Side-chain changes in a nanobody against a VOC domain-containing protein

The target is a VOC domain-containing protein: MAAPFRKLEYLYVGTSDFERDLAYYRDVLKAELVWNLTGFGAHVAAFKVGLGPLLLIADHRPAPSCMPVYAVEDLDAAVRALKKRGWKPHGGRIEIPNGPCQPFEDPSGNRFAIFENVRPNVFR

The starting nanobody, numbered sequentially like the target: EVQLVESGGGLVQAGESLRLSCAASGSLYPIHSMGWYRQPPGKQREGVAAIRDDGTIEYAESVKGRFAISKANAKNTVYLQMNSLRPEDTAVYYCKVIEEDGYYWGQGTQVTVSS

Predicted complex (target, then binder):
Amino acid sequence: MAAPFRKLEYLYVGTSDFERDLAYYRDVLKAELVWNLTGFGAHVAAFKVGLGPLLLIADHRPAPSCMPVYAVEDLDAAVRALKKRGWKPHGGRIEIPNGPCQPFEDPSGNRFAIFENVRPNVFR
Amino acid sequence: EVQLVESGGGLVQAGESLRLSCAASGSLYPIHSMGWYRQPPGKQREGVAAIRDDGTIEYAESVKGRFAISKANAKNTVYLQMNSLRPEDTAVYYCKVIEEDGYYWGQGTQVTVSS
Repeated sequence: MAAPFRKLEYLYVGTSDFERDLAYYRDVLKAELVWNLTGFGAHVAAFKVGLGPLLLIADHRPAPSCMPVYAVEDLDAAVRALKKRGWKPHGGRIEIPNGPCQPFEDPSGNRFAIFENVRPNVFR
Repeated sequence: EVQLVESGGGLVQAGESLRLSCAASGSLYPIHSMGWYRQPPGKQREGVAAIRDDGTIEYAESVKGRFAISKANAKNTVYLQMNSLRPEDTAVYYCKVIEEDGYYWGQGTQVTVSS
């Protein structure tokens, strides 16, 4: 059976100083700010740095850290298929703005997540 | 896995008060923030109030001065005191807990304010 991963959607990066790092991506890297979600407990901003996934800086994430986030077509089916191959989730299922999300770790402890994109235009 | 237990909703008349509570357990990580969103009938879910682990508090403009959020540190429990309720506050209120990987939603509790 093929892997359920469709697209590397995000690189989810921690920041220790959200405003400083927002200015760094904007002014030093000249990355395009795609959206900026602030308030009610966390700050997250998304940048296009080049071709490929959006880079998210987030003040609720550990700094330094980088977590790749892949889209899958059907999260429940993907989780069931992966578990049959010895994969394990890391923690419980969570939400991100696009939809339900399941973190996991590889055997070395590198953290990843998969999500189902049920709200593709949530940031418009 | 994080479990959220919400309570305190109901039906009240305009001008009355309600207090919501939400207790979180089972988190693998320290909780970064706790708070509430609400979804009025026919509208999108919107933020109401949040309190961060450093004590920073945020309110929506529509509730400032009427609602107060507080946290019982020992229990990972957050409270929303809702005073001077108006019919516009009618919504399903959802507890939201943010930890390092993302966030969890409570099951929601209905608050209905009649005129």

All structures and binding effects here are predicted from computer-generated interfaces, and none is measured.

Claim: the A50I/D101S variant and the starting nanobody bind the target about equally. True or false? Prediction: false; the variant binds far worse. Originally, the binder's A50 in CDR2 rests against target F40, while its D101 in CDR3 forms salt bridges with target R61 and R111. The variant has no reliable docked position, so neither replacement can be singled out. The starting design remains the template, the best design so far and the base for each new variant.

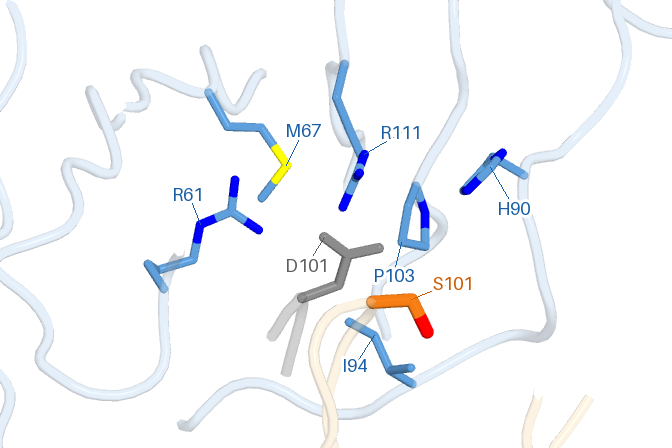
D101S laid onto the earlier pose near target R61 and R111, with the old side chain gray, the new one orange and target residues blue. Throughout, dashed lines are the polar contacts of just the one model drawn; some don't hold up in repeat predictions, and the text doesn't count them.

If E99D went into the binder's CDR3, would the complex be more or less stable? Prediction: about equally stable. Both residues hydrogen-bond to target H60 through their own backbone, which probably explains why a shorter side chain matters little. The template keeps E99.

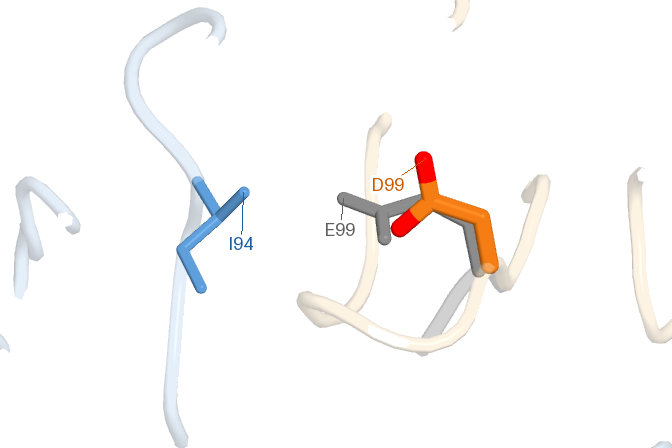
E99D, shown with target I94.

Gain, loss or no change from S33A in CDR1? Prediction: a gain. Serine touches target G41 and hydrogen-bonds to its backbone, whereas alanine keeps only the touch. The hydroxyl seems dispensable, though the contacts do not explain why losing it helps. S33A joins the template.

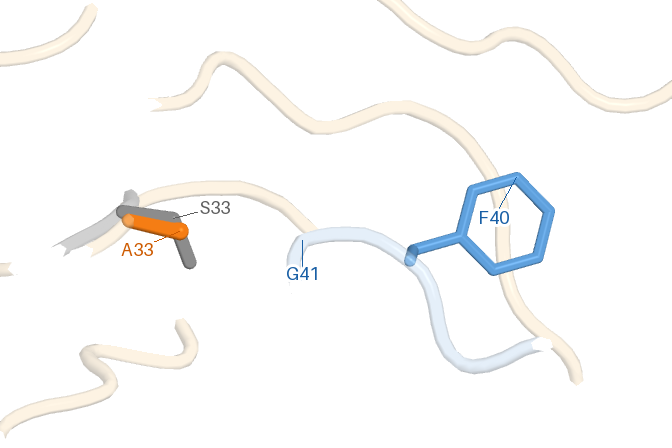
S33A beside target F40 and G41.

What happens to binding in the Y104H variant? Prediction: it likely stays put. Either ring at this CDR3 position lies against target I94, suggesting that the contact does not require tyrosine. The template is unchanged.

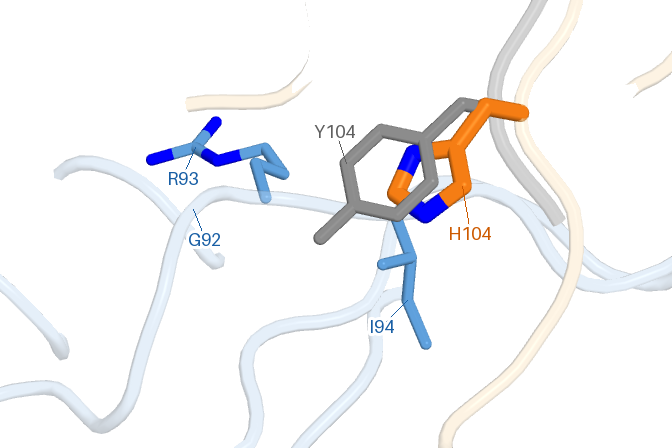
Y104H beside target G92, R93 and I94.

Claim: Y29D/D101N/Y103F binds about as well as the template. True or false? Prediction: false; it binds better. In CDR1, aspartate keeps tyrosine's hydrogen bond to target H90 and turns the one with R111 into a salt bridge. The binder's N101 trades salt bridges for hydrogen bonds to the same two arginines, R61 and R111.

The binder's Y103 lay against target H60 in the template, but F103 settles along the target strand at E95 and I96, reaching P97 and pairing backbones with E95. Better charge placement and a nonpolar fit could both contribute. All three replacements are carried forward, with their individual shares unknown.

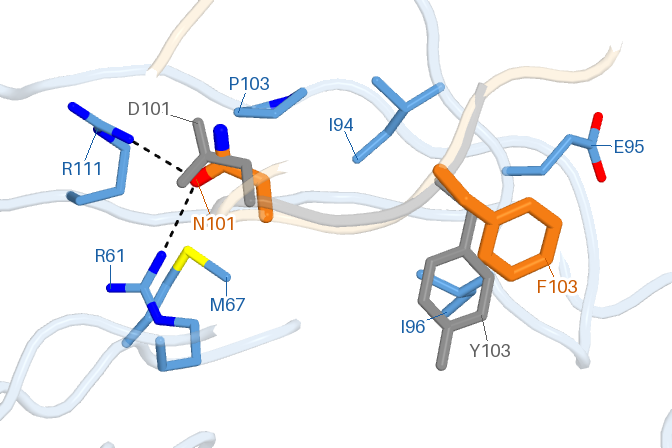
D101N and Y103F among target R61, E95, I96 and R111.

Would A50V/E99Y/E100W make the complex more or less stable? Prediction: far less stable. In the template, the binder's E99 and E100 hydrogen-bond through their backbones to target H60 and R61, and E100 forms a salt bridge with R111. Two large aromatics remove charge and may crowd this loop, but valine also alters the contact with target F40. No convincing complex emerges to separate these effects.

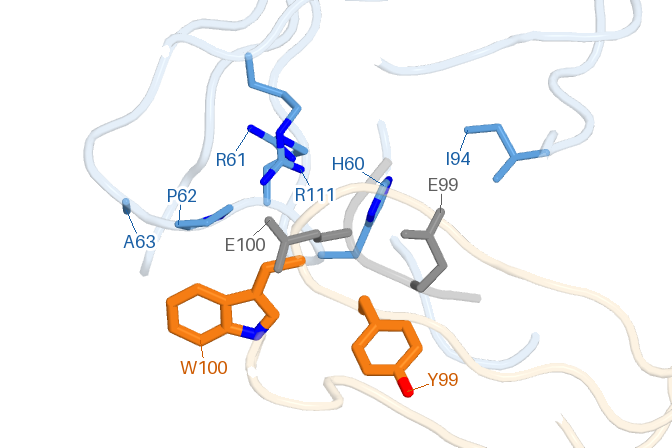
E99Y and E100W near target H60, R61, P62 and R111.

Gain, loss or no change from D29G/F103M? Prediction: a large loss. Glycine gives up aspartate's bonds to target H90 and R111 and makes no lasting contact. Methionine only grazes the target and loses the backbone pairing with E95. Two separate anchors weaken together, which plausibly accounts for the drop.

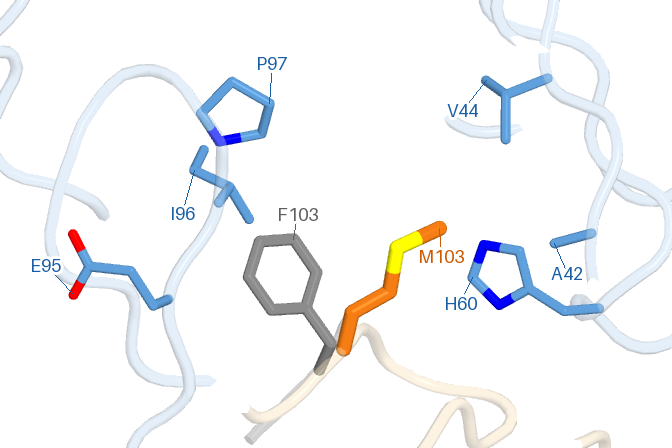
F103M near target H60, E95, I96 and P97.

What happens to binding with A50P/F103L? Prediction: it likely falls sharply. The model cannot place this variant with confidence. Proline could distort the binder's backbone beside target F40, and leucine lacks the flat ring that covered target E95 to P97, but either explanation is conjecture.

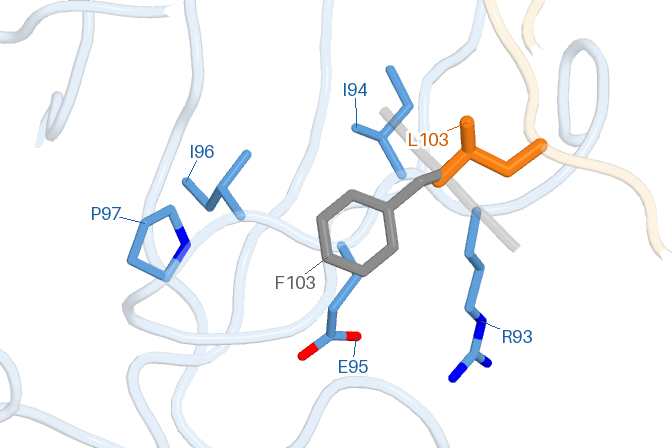
F103L beside target I94, E95, I96 and P97.

Claim: A33G/Y104D matches the template in binding. True or false? Prediction: false; it binds far worse. Glycine removes the methyl group that met target G41, and aspartate puts a charge where tyrosine met the greasy target I94. Both are plausible costs, though the variant's position is too uncertain to check them.

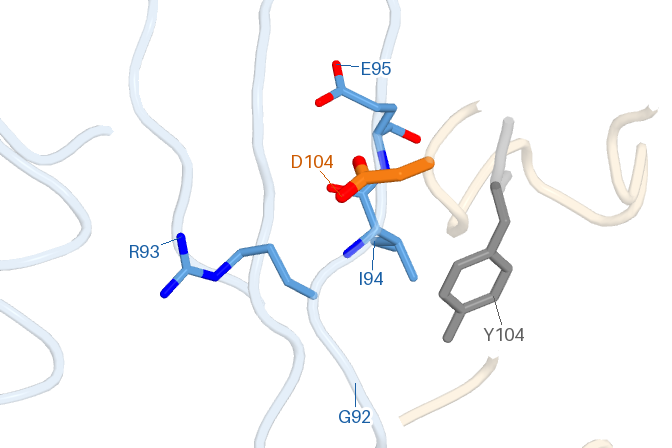
Y104D laid onto the earlier pose near target I94 and E95.

With F103W, would the complex be more or less stable? Prediction: about equally stable. Tryptophan preserves the backbone pairing with target E95, adds another hydrogen bond to that backbone and lies against E95 and P97, though no longer I96. This surface appears to accept a larger ring without rewarding it. F103 stays.

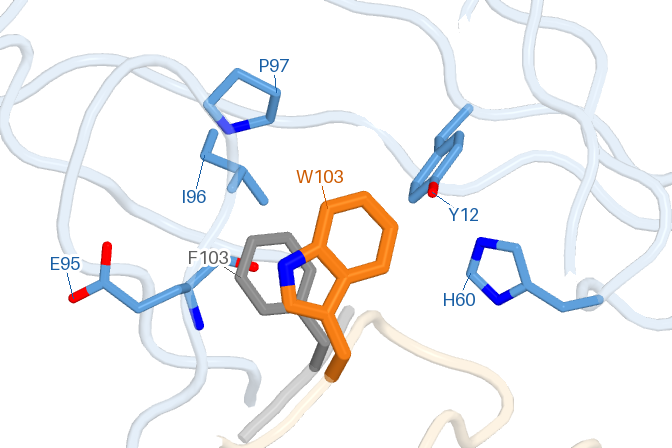
F103W near target E95, I96 and P97.

Gain, loss or no change from D29T/F103H/Y104V? Prediction: a large loss. Threonine cannot retain the salt bridge to target R111, histidine brings a more polar ring to target I96 and P97, and valine shrinks the side chain facing I94. With no dependable model of the complex, the loss belongs only to the combination.

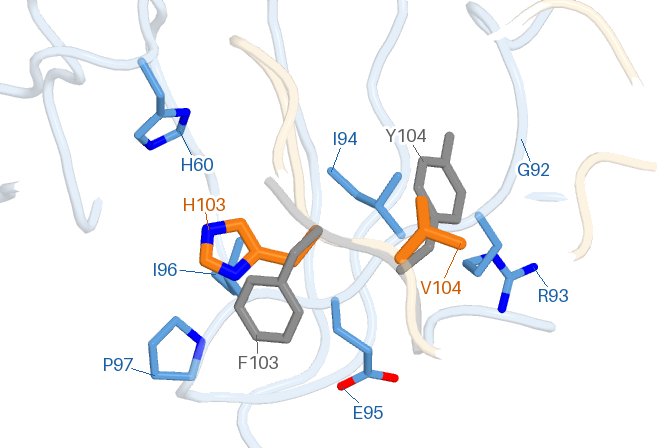
F103H and Y104V laid onto the earlier pose near target I94, E95, I96 and P97.

What happens to binding in the Y59M/F103Q variant? Prediction: it likely goes down. The binder's position 59, in CDR2, merely brushes target F40 with either residue. Glutamine at 103 shifts the backbone pairing from target E95 to R93 and touches I94, while the binder's E100 loses its salt bridge to R111. This slip along the strand looks the likelier cause.

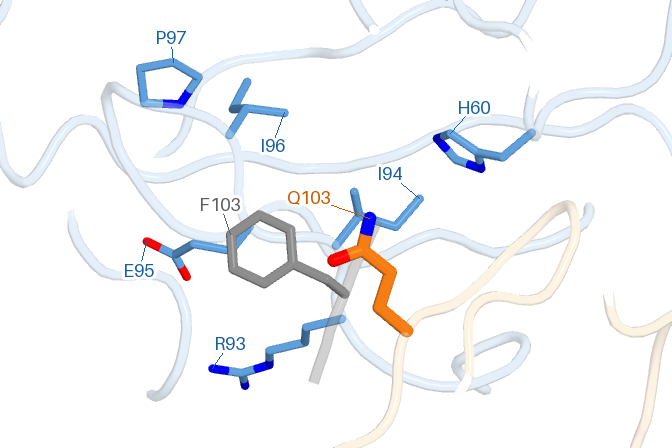
F103Q near target R93, I94 and E95.

Claim: R52H/F103E and the template bind about equally. True or false? Prediction: false; the variant binds far worse. In CDR2, R52 hydrogen-bonds to the backbone of target G41 and forms a salt bridge with target D59. Histidine is shorter and mostly neutral, and glutamate at 103 would bring negative charge near target E95. These mismatches are inferred, since no trustworthy binding arrangement appears.

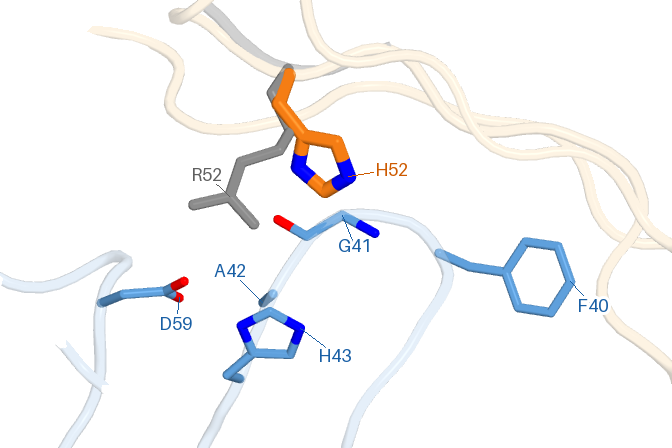
R52H laid onto the earlier pose near target G41 and D59.

If H32N/E58F/Y59K went in, would the complex be more or less stable? Prediction: far less stable. The binder's H32 in CDR1 and E58 in CDR2 hydrogen-bond to the target backbone at G41 and F40, respectively, while its Y59 is peripheral. Phenylalanine cannot supply glutamate's side-chain bond, so the grip on this loop may suffer. The variant docks too uncertainly to assign blame.

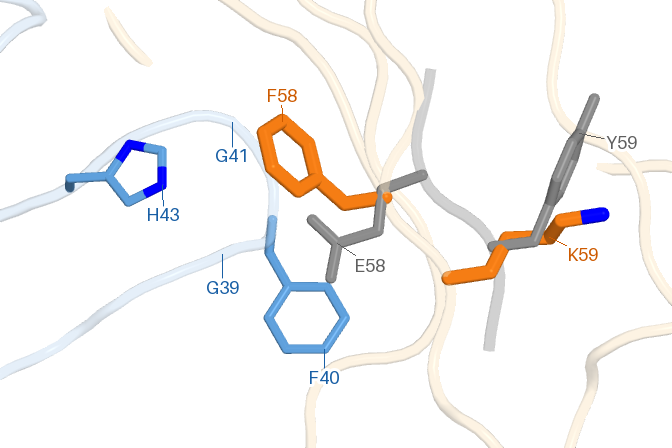
E58F and Y59K near target G39, F40 and G41.

Gain, loss or no change from G102S/F103L? Prediction: a large loss. The binder's G102 hardly meets the target, whereas serine touches target G91. Leucine contacts I94, giving up the pairing with E95 and the coverage of I96 and P97, and the binder's E100 loses its salt bridge to R111. CDR3 appears to slide into a poorer fit that its new contacts cannot redeem.

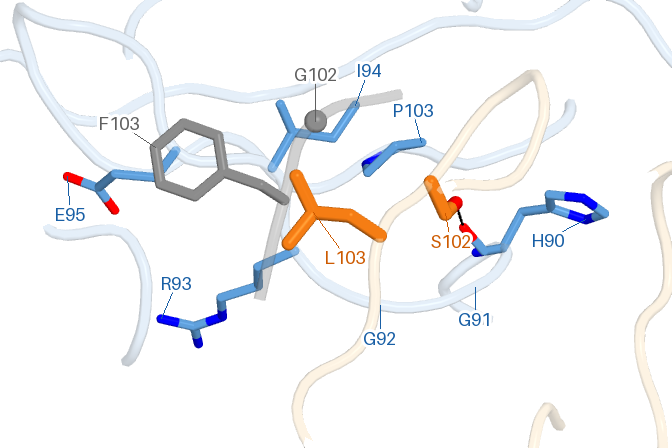
G102S and F103L near target G91, I94 and E95.

What happens to binding with A50G/F103Y? Prediction: it likely goes down. Tyrosine keeps phenylalanine's contacts and adds a hydrogen bond to the backbone of target I96. Glycine, however, nearly loses touch with target F40. That gap is the more visible defect, although a cost from tyrosine cannot be excluded.

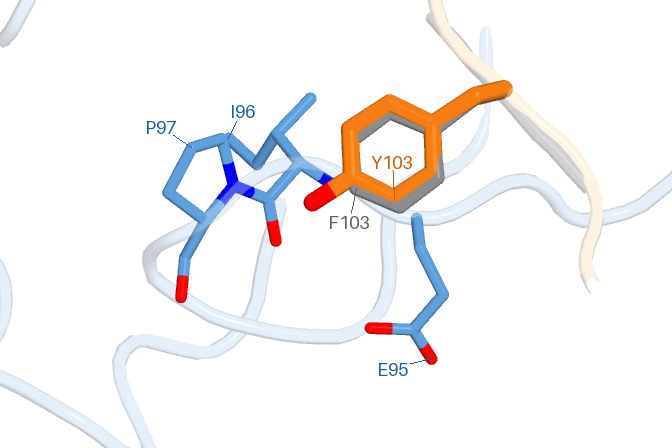
F103Y beside target E95, I96 and P97.

Claim: A50T/Y104V binds about as well as the template. True or false? Prediction: false; it binds better. Threonine keeps alanine's contact with target F40, reaches G41 and hydrogen-bonds to its backbone, while the binder's R52 gives up its own bond there. Valine still meets target I94, and the binder's L28 gains contact with target H90 and G91.

Threonine's hydroxyl may suit the exposed backbone in a way that similarly sized valine could not. Still, neither was tried alone at 50, and Y104V has now appeared in both a predicted loss and a predicted gain. The pair enters the template together.

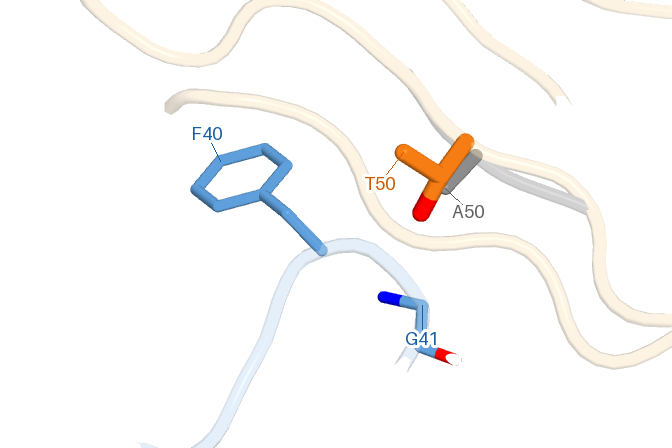
A50T beside target F40 and G41.

Would Y59I make the complex more or less stable? Prediction: about equally stable. Tyrosine and isoleucine both only skim target F40, so this binder position probably contributes little. The template keeps Y59.

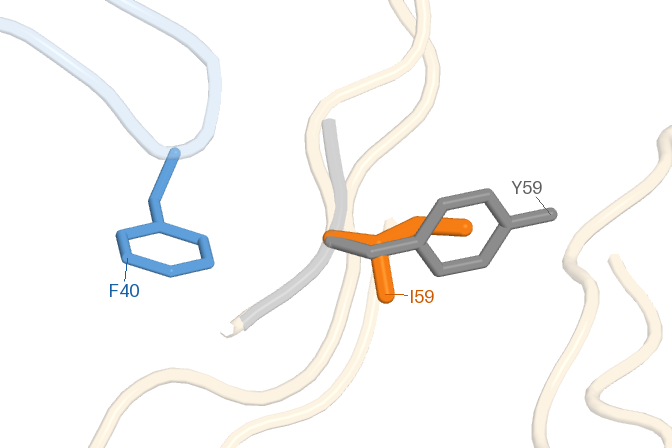
Y59I near target F40.

The best design overall carries Y29D/S33A/A50T/D101N/Y103F/Y104V. It is predicted to bind far better than the starting nanobody, with moderate confidence in the modelled interface.

Its sequence is: EVQLVESGGGLVQAGESLRLSCAASGSLDPIHAMGWYRQPPGKQREGVATIRDDGTIEYAESVKGRFAISKANAKNTVYLQMNSLRPEDTAVYYCKVIEENGFVWGQGTQVTVSS

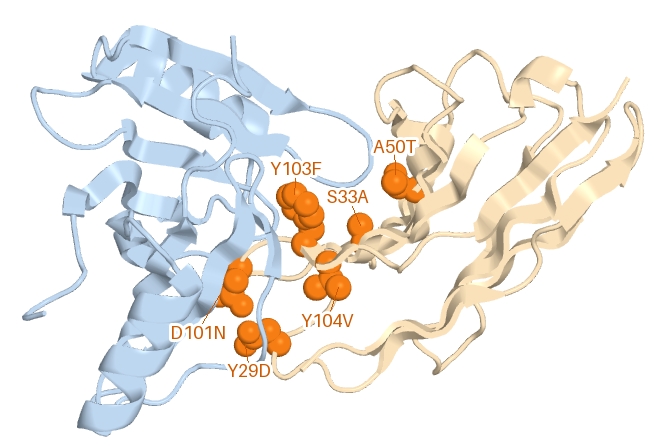
The final complex, with the target pale blue, the binder pale orange and the side chains that differ from the start as orange spheres.

The predictions favor a binder that holds three parts of this target. Around the target's G39 to G41 loop, they favor compact residues, alanine at binder position 33 and threonine at 50, with Y37 against target F40. The binder's H32, T50 and E58 hydrogen-bond to the loop's backbone, and its R52 pairs with target D59.

At the target's basic patch, the favored arrangement has binder D29 and E100 forming salt bridges with R111, and neutral N101 hydrogen-bonding to R61 and R111. Along the target's I94 to P97 stretch, it has phenylalanine or tryptophan at binder position 103, backbone paired with E95, and an uncharged neighbor at 104 against I94.

The predictions tolerate modest replacements at binder positions 59 and 99. They argue against losing the aromatic ring at 103, introducing glycine at 29, 33 or 50, putting acids at 103 or 104, and disturbing R52, E58 or E100. Those warnings all come from combined replacements, so each is provisional for any single position.